# Recognizing a strand edge between helices: a nanobody against a staphylococcal protein

A surface that mixes exposed backbone, hydrocarbon and charge asks several things of a binder. Polar groups that lose their water need new partners, nonpolar patches need covering, and one loop may have to do both without strain. This site, on a ribosomal protein eL8/eL30/eS12/Gadd45 domain-containing protein from Staphylococcus, combined a strand and its adjoining loop with flanking helices.

Target sequence: MTKQQIFNFLGLAMRARKVKSGEAVLLTEIKKQQAKLVILASDASENSLKNIKNKCETYNVPFRIFGTRAELGQSLGKAERVNVGVTDIGFASKLVSMIDEYSKE

Starting nanobody: QVQLQESGGGLVQAGDSLRLSCAASGRTSSLDTMGWFRQAPGKEREFVAGIRLKSGRTHYADFVKGRFTISRDNVKNTVYLQMNSLKPEDTAVYYCAAQRGYGGPLQEPFVSYWGQGTQVTVSS

The predicted pose of the binder on its target:
């Protein structure tokens, strides 16, 4: 499992319209239980990470730290993204599996 | 590389109590949430209870109705399910489950490790 394969799969989820980005939109999707996974950039500010992690924990939404802001943005065909929400449980569970396999080294 | 070992199952009468244990071994520092699912014959496996290891926050399925309590011992890397006021419909194989990283309430698609299961049989 490579980092690029994970970003390619995230891009597929985006093209299937199963990805949201932008903090305000994402917080709404977390509160509504529509976000099934949140991916946070590894180089996001400590305050941004804390805020999103706290909301995910409050609303019981899975999260992973994976990729930089630039990498996440590029995978979606967009500018830098601090956070990304996946709204489909199939894409979300596959992404978690891929990220966790990658992180085992 | 986490192993889960359940214990405490058995045959009891309606109204009795049982305490299930699940000990985690291996690379347990990555675990965020542990808990229990159950599967009765001919039925789908269903969530019973979960506990976030760092915070101790708990979640229960509606059918529990206060009869079961999940708890943890982080020193022993063990979670417990205290089952009180058991009914024949609680008869099932009870599976310990664990999730790496934060996965919300314990959800089957996000479970990273499963135990082998322990049989609980409640006779009338």
């Amino acid at each position: 499992m490579t980092k690029q394969q994970i970003f390619n799969f995230l891009g597929l989820a985006m093209r299937a319209r199963k990805v949201k980005s932008g903090e305000a939109v994402l917080l709404t999707e977390i509160k509504k239980q529509q976000a099934k996974l949140v991916i946070l950039a590894s180089d996001a500010s400590e305050n941004s990470l804390k805020n999103i992690k706290n909301k995910c924990e409050t609303y019981n939404v899975p999260f992973r730290i994976f990729g930089t802001r630039a990498e996440l943005g590029q995978s979606l065909g967009k500018a830098e993204r601090v956070n990304v929400g996946v709204t489909d449980i199939g894409f979300a569970s596959k992404l978690v599996s891929m990220i966790d396999e990658y992180s085992k080294e | 590389q986490v192993q889960l070992q359940e214990s405490g199952g058995g045959l009891v009468q309606a109204g009795d109590s049982l305490r299930l244990s699940c000990a985690a071994s291996g690379r347990t520092s990555s675990l965020d949430t542990m808990g229990w699912f159950r599967q009765a014959p001919g039925k789908e496996r269903e969530f019973v209870a979960g506990i976030r290891l760092k915070s101790g926050r708990t979640h229960y399925a509606d059918f529990v109705k206060g009869r079961f309590t999940i708890s943890r011992d982080n020193v022993k890397n063990t979670v417990y399910l205290q089952m009180n006021s058991l009914k024949p419909e609680d008869t099932a194989v009870y599976y310990c489950a664990a999730q790496r990283g934060y996965g919300g309430p314990l959800q089957e698609p996000f479970v990273s490790y499963w135990g082998q299961g322990t049989q609980v049989t409640v006779s009338s």

Residues are numbered sequentially along each chain, without an antibody numbering scheme. All structures and outcomes here were computed, and none was tested by experiment.

The starting nanobody engaged the site through CDR3. Its Tyr102 lay along the target's Phe63 strand, Arg100 and Pro105 reached the target's Arg64 and Asn60 respectively, and Phe110 covered a largely nonpolar patch. This was the first working design, and each variant was made from, and compared with, the working design of its time.

## 1. G101L + G103D

The binder's Gly101 and Gly103, both in CDR3, only grazed the target's Arg64 and Pro62, respectively. With both changes, binding was expected to decrease, and the starting design was retained. No reliable binding mode emerged. The loop may have needed glycine's flexibility or small size at one of these positions, but the two effects could not be separated.

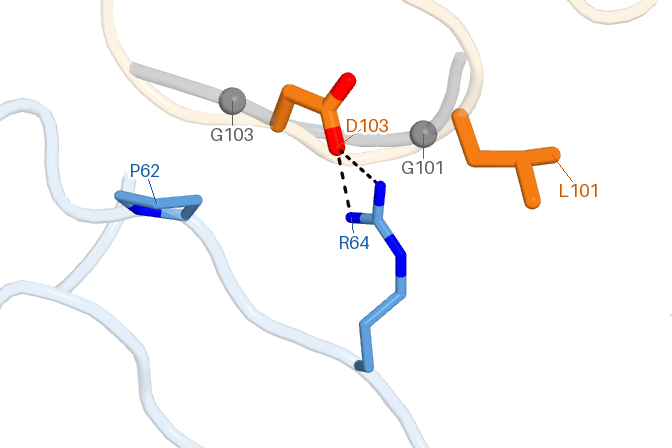
G101L + G103D near target Pro62 and Arg64, with old side chains in gray, new ones in orange and target residues in blue. Each close-up shows one of several predicted models, with close polar atoms joined by dashes; the description keeps to bonds found in a majority of the models.

## 2. Y102V

The binder's Tyr102 packed against the target's Glu57 and Asn60 through Phe63, and hydrogen-bonded to Glu57, Asn60, Phe63 and Arg64. After Y102V, the nanobody was predicted to hold the target more loosely, and tyrosine stayed. The variant could not be placed with confidence. A short, branched valine probably could not replace the ring's broad surface or polar tip.

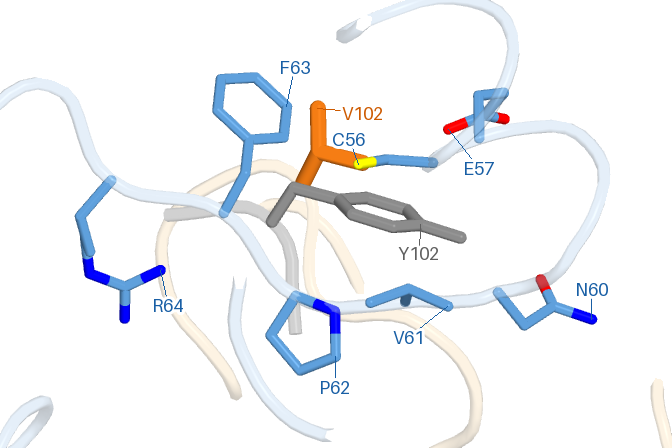
Y102V beside target Cys56, Glu57 and Asn60 through Arg64.

## 3. R57S + R100E

The binder's Arg57, in CDR2, brushed the target's Glu57. Its Arg100 made a backbone hydrogen bond to target Arg64 and sat near the like-charged Lys104. Predicted recognition deteriorated, so both arginines remained. The complex had no well-defined arrangement. Glutamate might have relieved repulsion from Lys104, but the target's acidic Asp100 was also nearby, and the accompanying serine left the cause uncertain.

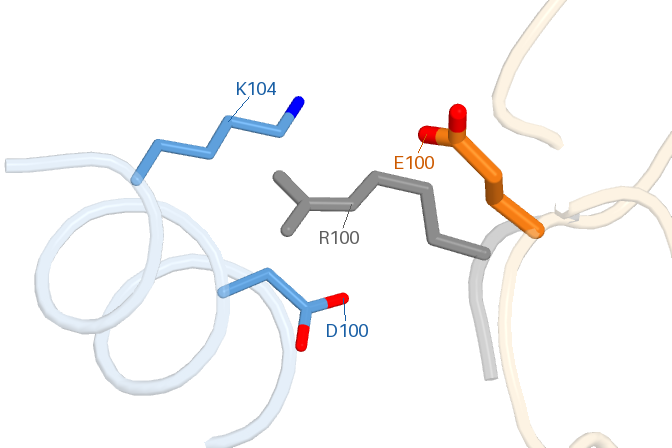
R100E with target Asp100 and Lys104.

## 4. P105S

The binder's Pro105, in CDR3, rested on the target's Asn60. Following P105S, modelled binding was enhanced, and the variant became the working design. Serine rested on the same residue, so its contacts did not explain the gain. Removing proline's ring may have let the backbone settle more comfortably.

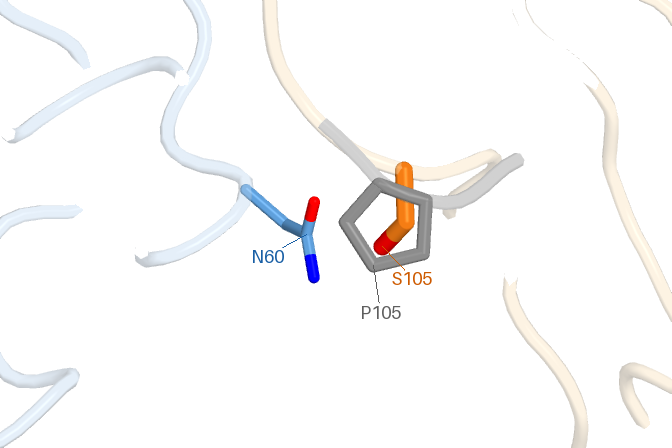
P105S next to target Asn60.

## 5. Y102H + F110Y

The binder's Tyr102 now packed only on target Phe63, with its backbone hydrogen-bonded to Phe63 and Arg64. Its Phe110 covered the target's Pro62, Ile89, Ala92, Ser93 and Val96. The computed verdict was improvement, and both changes were carried forward.

His102 preserved the strand contacts, while Tyr110 kept the packing and added a hydrogen bond to the backbone of target Lys36. A hydroxyl anchoring the ring at the edge of a nonpolar patch was a plausible benefit, although histidine may also have contributed.

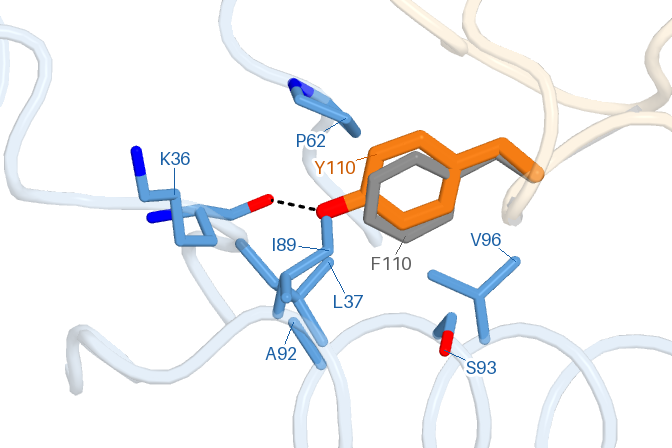
F110Y among target Lys36, Leu37, Pro62, Ile89, Ala92, Ser93 and Val96.

## 6. H102L + Y110F

The binder's His102 lay against target Phe63 and bonded through its backbone to Phe63 and Arg64, while Tyr110 covered its patch and bonded to target Lys36. With this pair, binding was expected to decrease sharply, and the working design stood. Leu102 kept the Phe63 contacts but lost the bond to Arg64, and Phe110 lost the bond to Lys36. Either loss could have mattered, and the surviving packing apparently did not compensate.

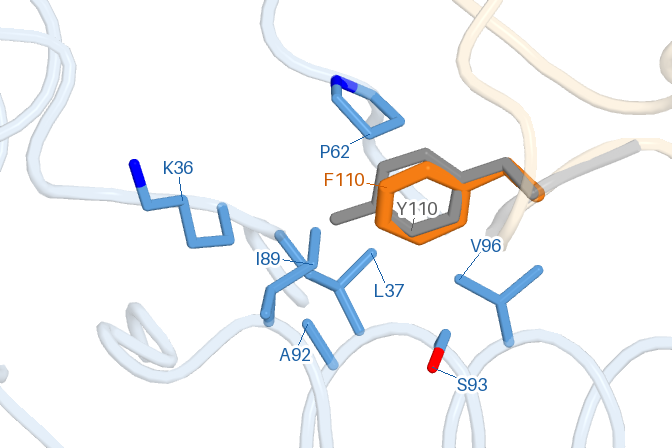
Y110F with target Lys36, Leu37, Pro62, Ile89, Ala92, Ser93 and Val96.

## 7. S105I

The binder's Ser105 packed against the target's Asn60. After S105I, the predicted hold was tighter, and isoleucine was adopted. Asn60 was still its only partner. Isoleucine may have offered more packing surface than serine while avoiding proline's backbone constraint, though the contacts alone did not establish this.

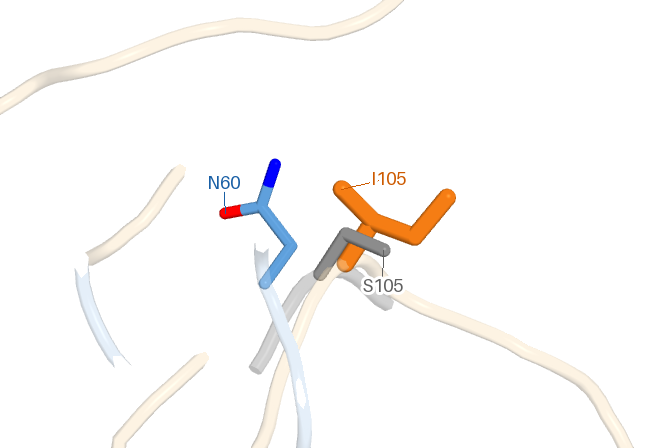
S105I alongside target Asn60.

## 8. G101L

The binder's Gly101 made only glancing contact with target Arg64. With leucine there, recognition was predicted to deteriorate, so glycine was kept. Leu101 gained a backbone hydrogen bond to Arg64. The neighboring binder Arg100 formed a salt bridge with target Asp100 but lost its hydrogen bonds to Arg64 and the Asp100 backbone. The added side chain seemed to shift the loop into a less favorable arrangement.

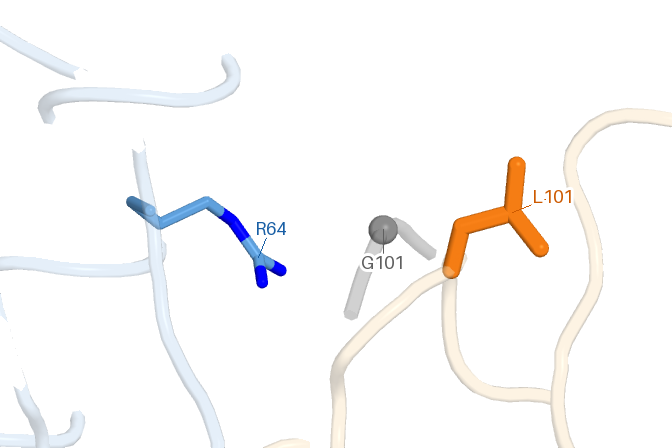
G101L near target Arg64.

## 9. G104P

The binder's Gly104, in CDR3, lightly touched the target's Asn60 and Pro62. Following G104P, computed binding was greatly reduced, and the change was set aside. No credible docked structure resulted. Proline restricts both its own backbone and that of the preceding residue, and the loop as it then stood, with Gly103, may have accommodated this poorly.

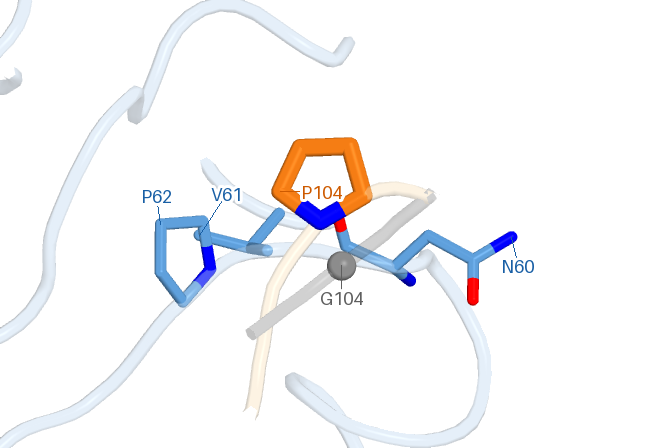
G104P facing target Asn60, Val61 and Pro62.

## 10. R27P + G101W

The binder's Arg27, in CDR1, had no lasting contact with the target, and Gly101 skimmed target Arg64. The predicted verdict was impairment, and neither change was kept. Pro27 likewise made no steady contact. Trp101 reproduced the leucine pattern: its backbone bonded to Arg64, while binder Arg100 traded two hydrogen bonds for a salt bridge with target Asp100. That repetition pointed toward position 101 without excluding an effect of Pro27.

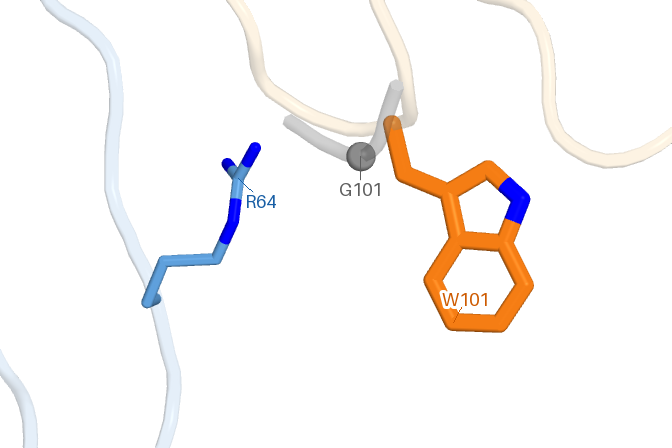
G101W beside target Arg64.

## 11. R27W + G101V

This variant altered the same binder residues, the unengaged Arg27 and the Gly101 that grazed target Arg64. Binding was expected to fall steeply, and the working design was retained. Trp27 found no stable partner. Val101 took over the backbone bond to Arg64 from binder Arg100, this time without a new salt bridge. Branching close to the backbone may have been especially awkward, although the tryptophan could have shared responsibility.

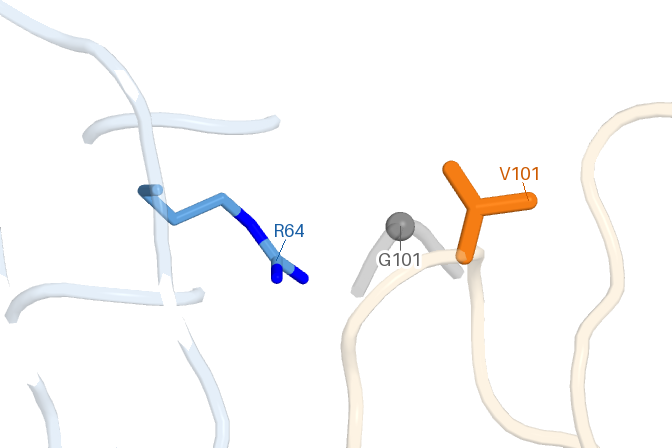
G101V next to target Arg64.

## 12. Q107L

The binder's Gln107, in CDR3, made marginal contact with the target's Ile89. After Q107L, the modelled hold was far looser, so glutamine stayed. Leucine touched Ile89 just as faintly, and the contacts left the large loss unexplained. Glutamine may have helped support the loop's own shape.

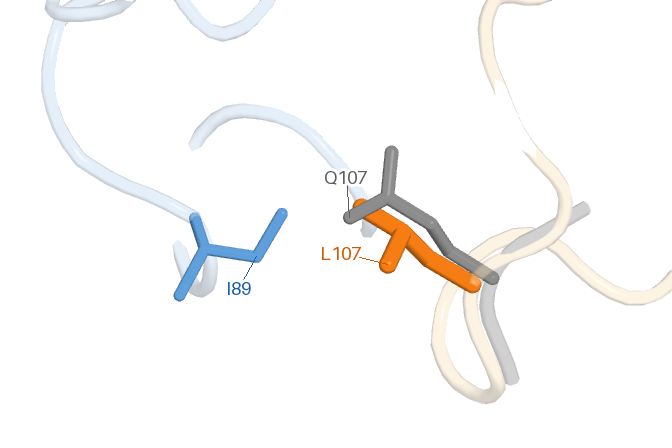
Q107L near target Ile89.

## 13. R52H

The binder's Arg52, in CDR2, formed a salt bridge with the target's Glu57. With histidine in its place, predicted recognition deteriorated, and arginine was retained. His52 had no persistent target contact. Shorter and mostly uncharged at neutral pH, it probably lacked both the reach and the charge to pair with the carboxylate.

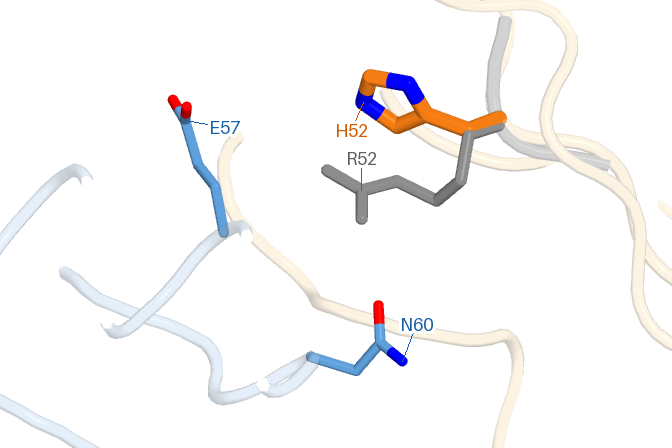
R52H with target Glu57 and Asn60.

## 14. G104P + Y110F

The binder's Gly104 brushed target Asn60 and Pro62, while Tyr110 packed on its patch and bonded to the target's Lys36 backbone. Following these changes, predicted binding was much reduced, and both were discarded. The nanobody had no dependable position on the target. G104P alone had done the same, so the variant said little about the tyrosine hydroxyl.

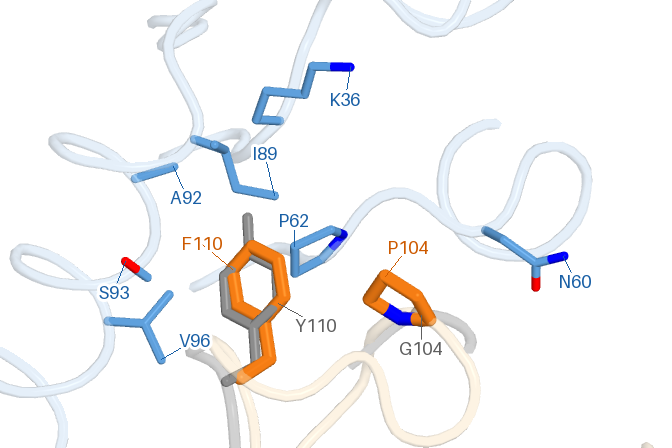
G104P + Y110F with target Lys36, Asn60, Pro62, Ile89, Ala92, Ser93 and Val96.

## 15. Y110W

The binder's Tyr110 spanned target Pro62, Ile89, Ala92, Ser93 and Val96 and hydrogen-bonded to Lys36. For tryptophan, the computed verdict was severe impairment, and tyrosine remained. No convincing complex formed. The patch had accepted phenylalanine and tyrosine, so the wider indole was probably the wrong shape, and it could not present the same hydroxyl to Lys36.

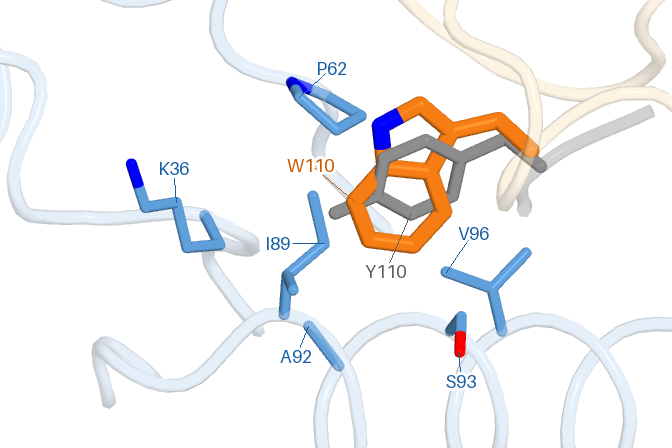
Y110W among target Lys36, Pro62, Ile89, Ala92, Ser93 and Val96.

## 16. G103T + G104P

The binder's Gly103 grazed target Pro62 and Arg64, and Gly104 grazed Asn60 and Pro62. With both replaced, binding was expected to increase greatly, and this became the working design.

Thr103 packed on Pro62 and hydrogen-bonded to Arg64, while Pro104 packed on Asn60 and Val61. The binder's His102 also gained packing on target Cys56 and a hydrogen bond to Glu57. Since proline had fared badly after Gly103, its effect evidently depended on its neighbor. Together the two residues may have fixed a turn that matched the target, though threonine was never tried alone.

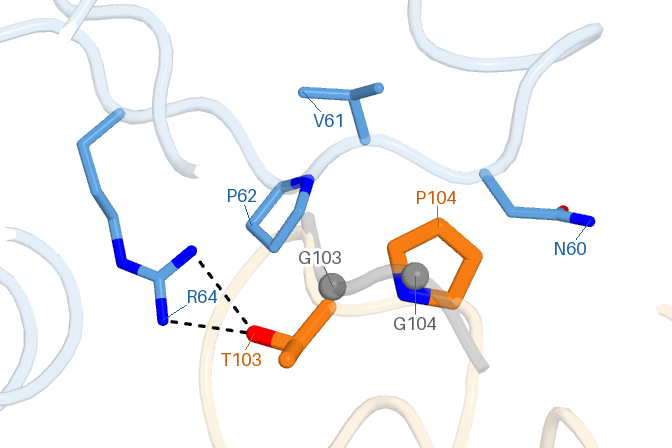
G103T + G104P against target Asn60, Val61, Pro62 and Arg64.

## 17. R57S + T103V

The binder's Arg57 now formed a salt bridge with target Glu57, and Thr103 contacted target Pro62 and Arg64. After these changes, the predicted hold was looser, and neither was adopted. Ser57 made no steady contact. Val103, similar in shape to threonine but lacking its hydroxyl, kept the Pro62 packing and lost the Arg64 bond. The binder's His102 exchanged packing on target Cys56 for Pro62. Either lost polar interaction could have contributed.

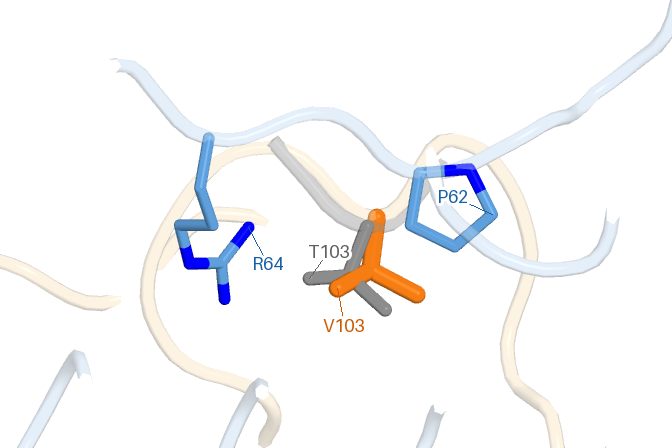
T103V beside target Pro62 and Arg64.

## 18. R57K

The binder's Arg57 was again the salt-bridge partner of target Glu57. With lysine, recognition was predicted to continue essentially unaltered, and the working design kept arginine. Lys57 preserved the charge but made no lasting contact. This bridge therefore seemed dispensable, hinting that the previous loss owed more to Val103, although serine had also removed the charge.

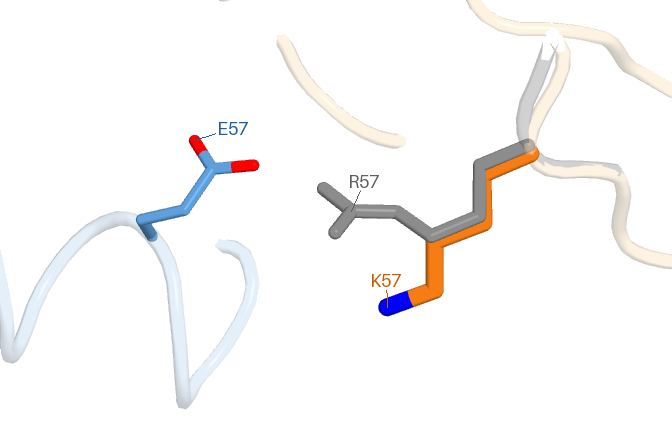
R57K near target Glu57.

## What the target asks of a binder

The best design was variant 16, which carried Y102H + G103T + G104P + P105I + F110Y. It had a confidently modelled interface and was predicted to bind far better than the starting nanobody.

Final nanobody: QVQLQESGGGLVQAGDSLRLSCAASGRTSSLDTMGWFRQAPGKEREFVAGIRLKSGRTHYADFVKGRFTISRDNVKNTVYLQMNSLKPEDTAVYYCAAQRGHTPILQEPYVSYWGQGTQVTVSS

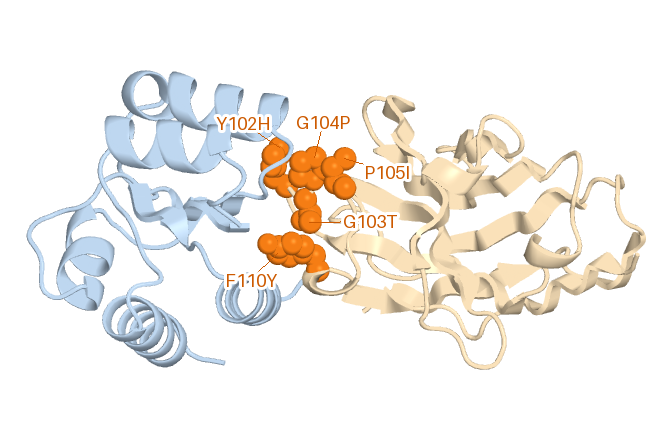
The whole final complex, with the target in pale blue, the binder in pale orange and side chains that differ from the start as orange spheres.

The predictions favored a CDR3 that followed the target's Asn60 to Arg64 segment closely. At binder position 102, that meant a ring with polar capacity, with histidine pairing its backbone with target Phe63 and reaching Glu57. Thr103 supplied a small hydrogen-bonding side chain for target Arg64, Pro104 suited the turn in its company, and isoleucine was preferred at 105, against target Asn60. Binder Tyr110 covered the nonpolar patch and reached the target's Lys36 backbone, while Pro109 packed on target Ile89.

Around this core, the predictions favored keeping the binder's Arg100 beside target Asp100, Gly101 free of a side chain, Gln107 in place and the long, positive Arg52 opposite target Glu57. Binder position 57 tolerated lysine. They disfavored added bulk at 101, tryptophan at 110, proline at 104 after glycine, and purely aliphatic replacements at 102 or 107.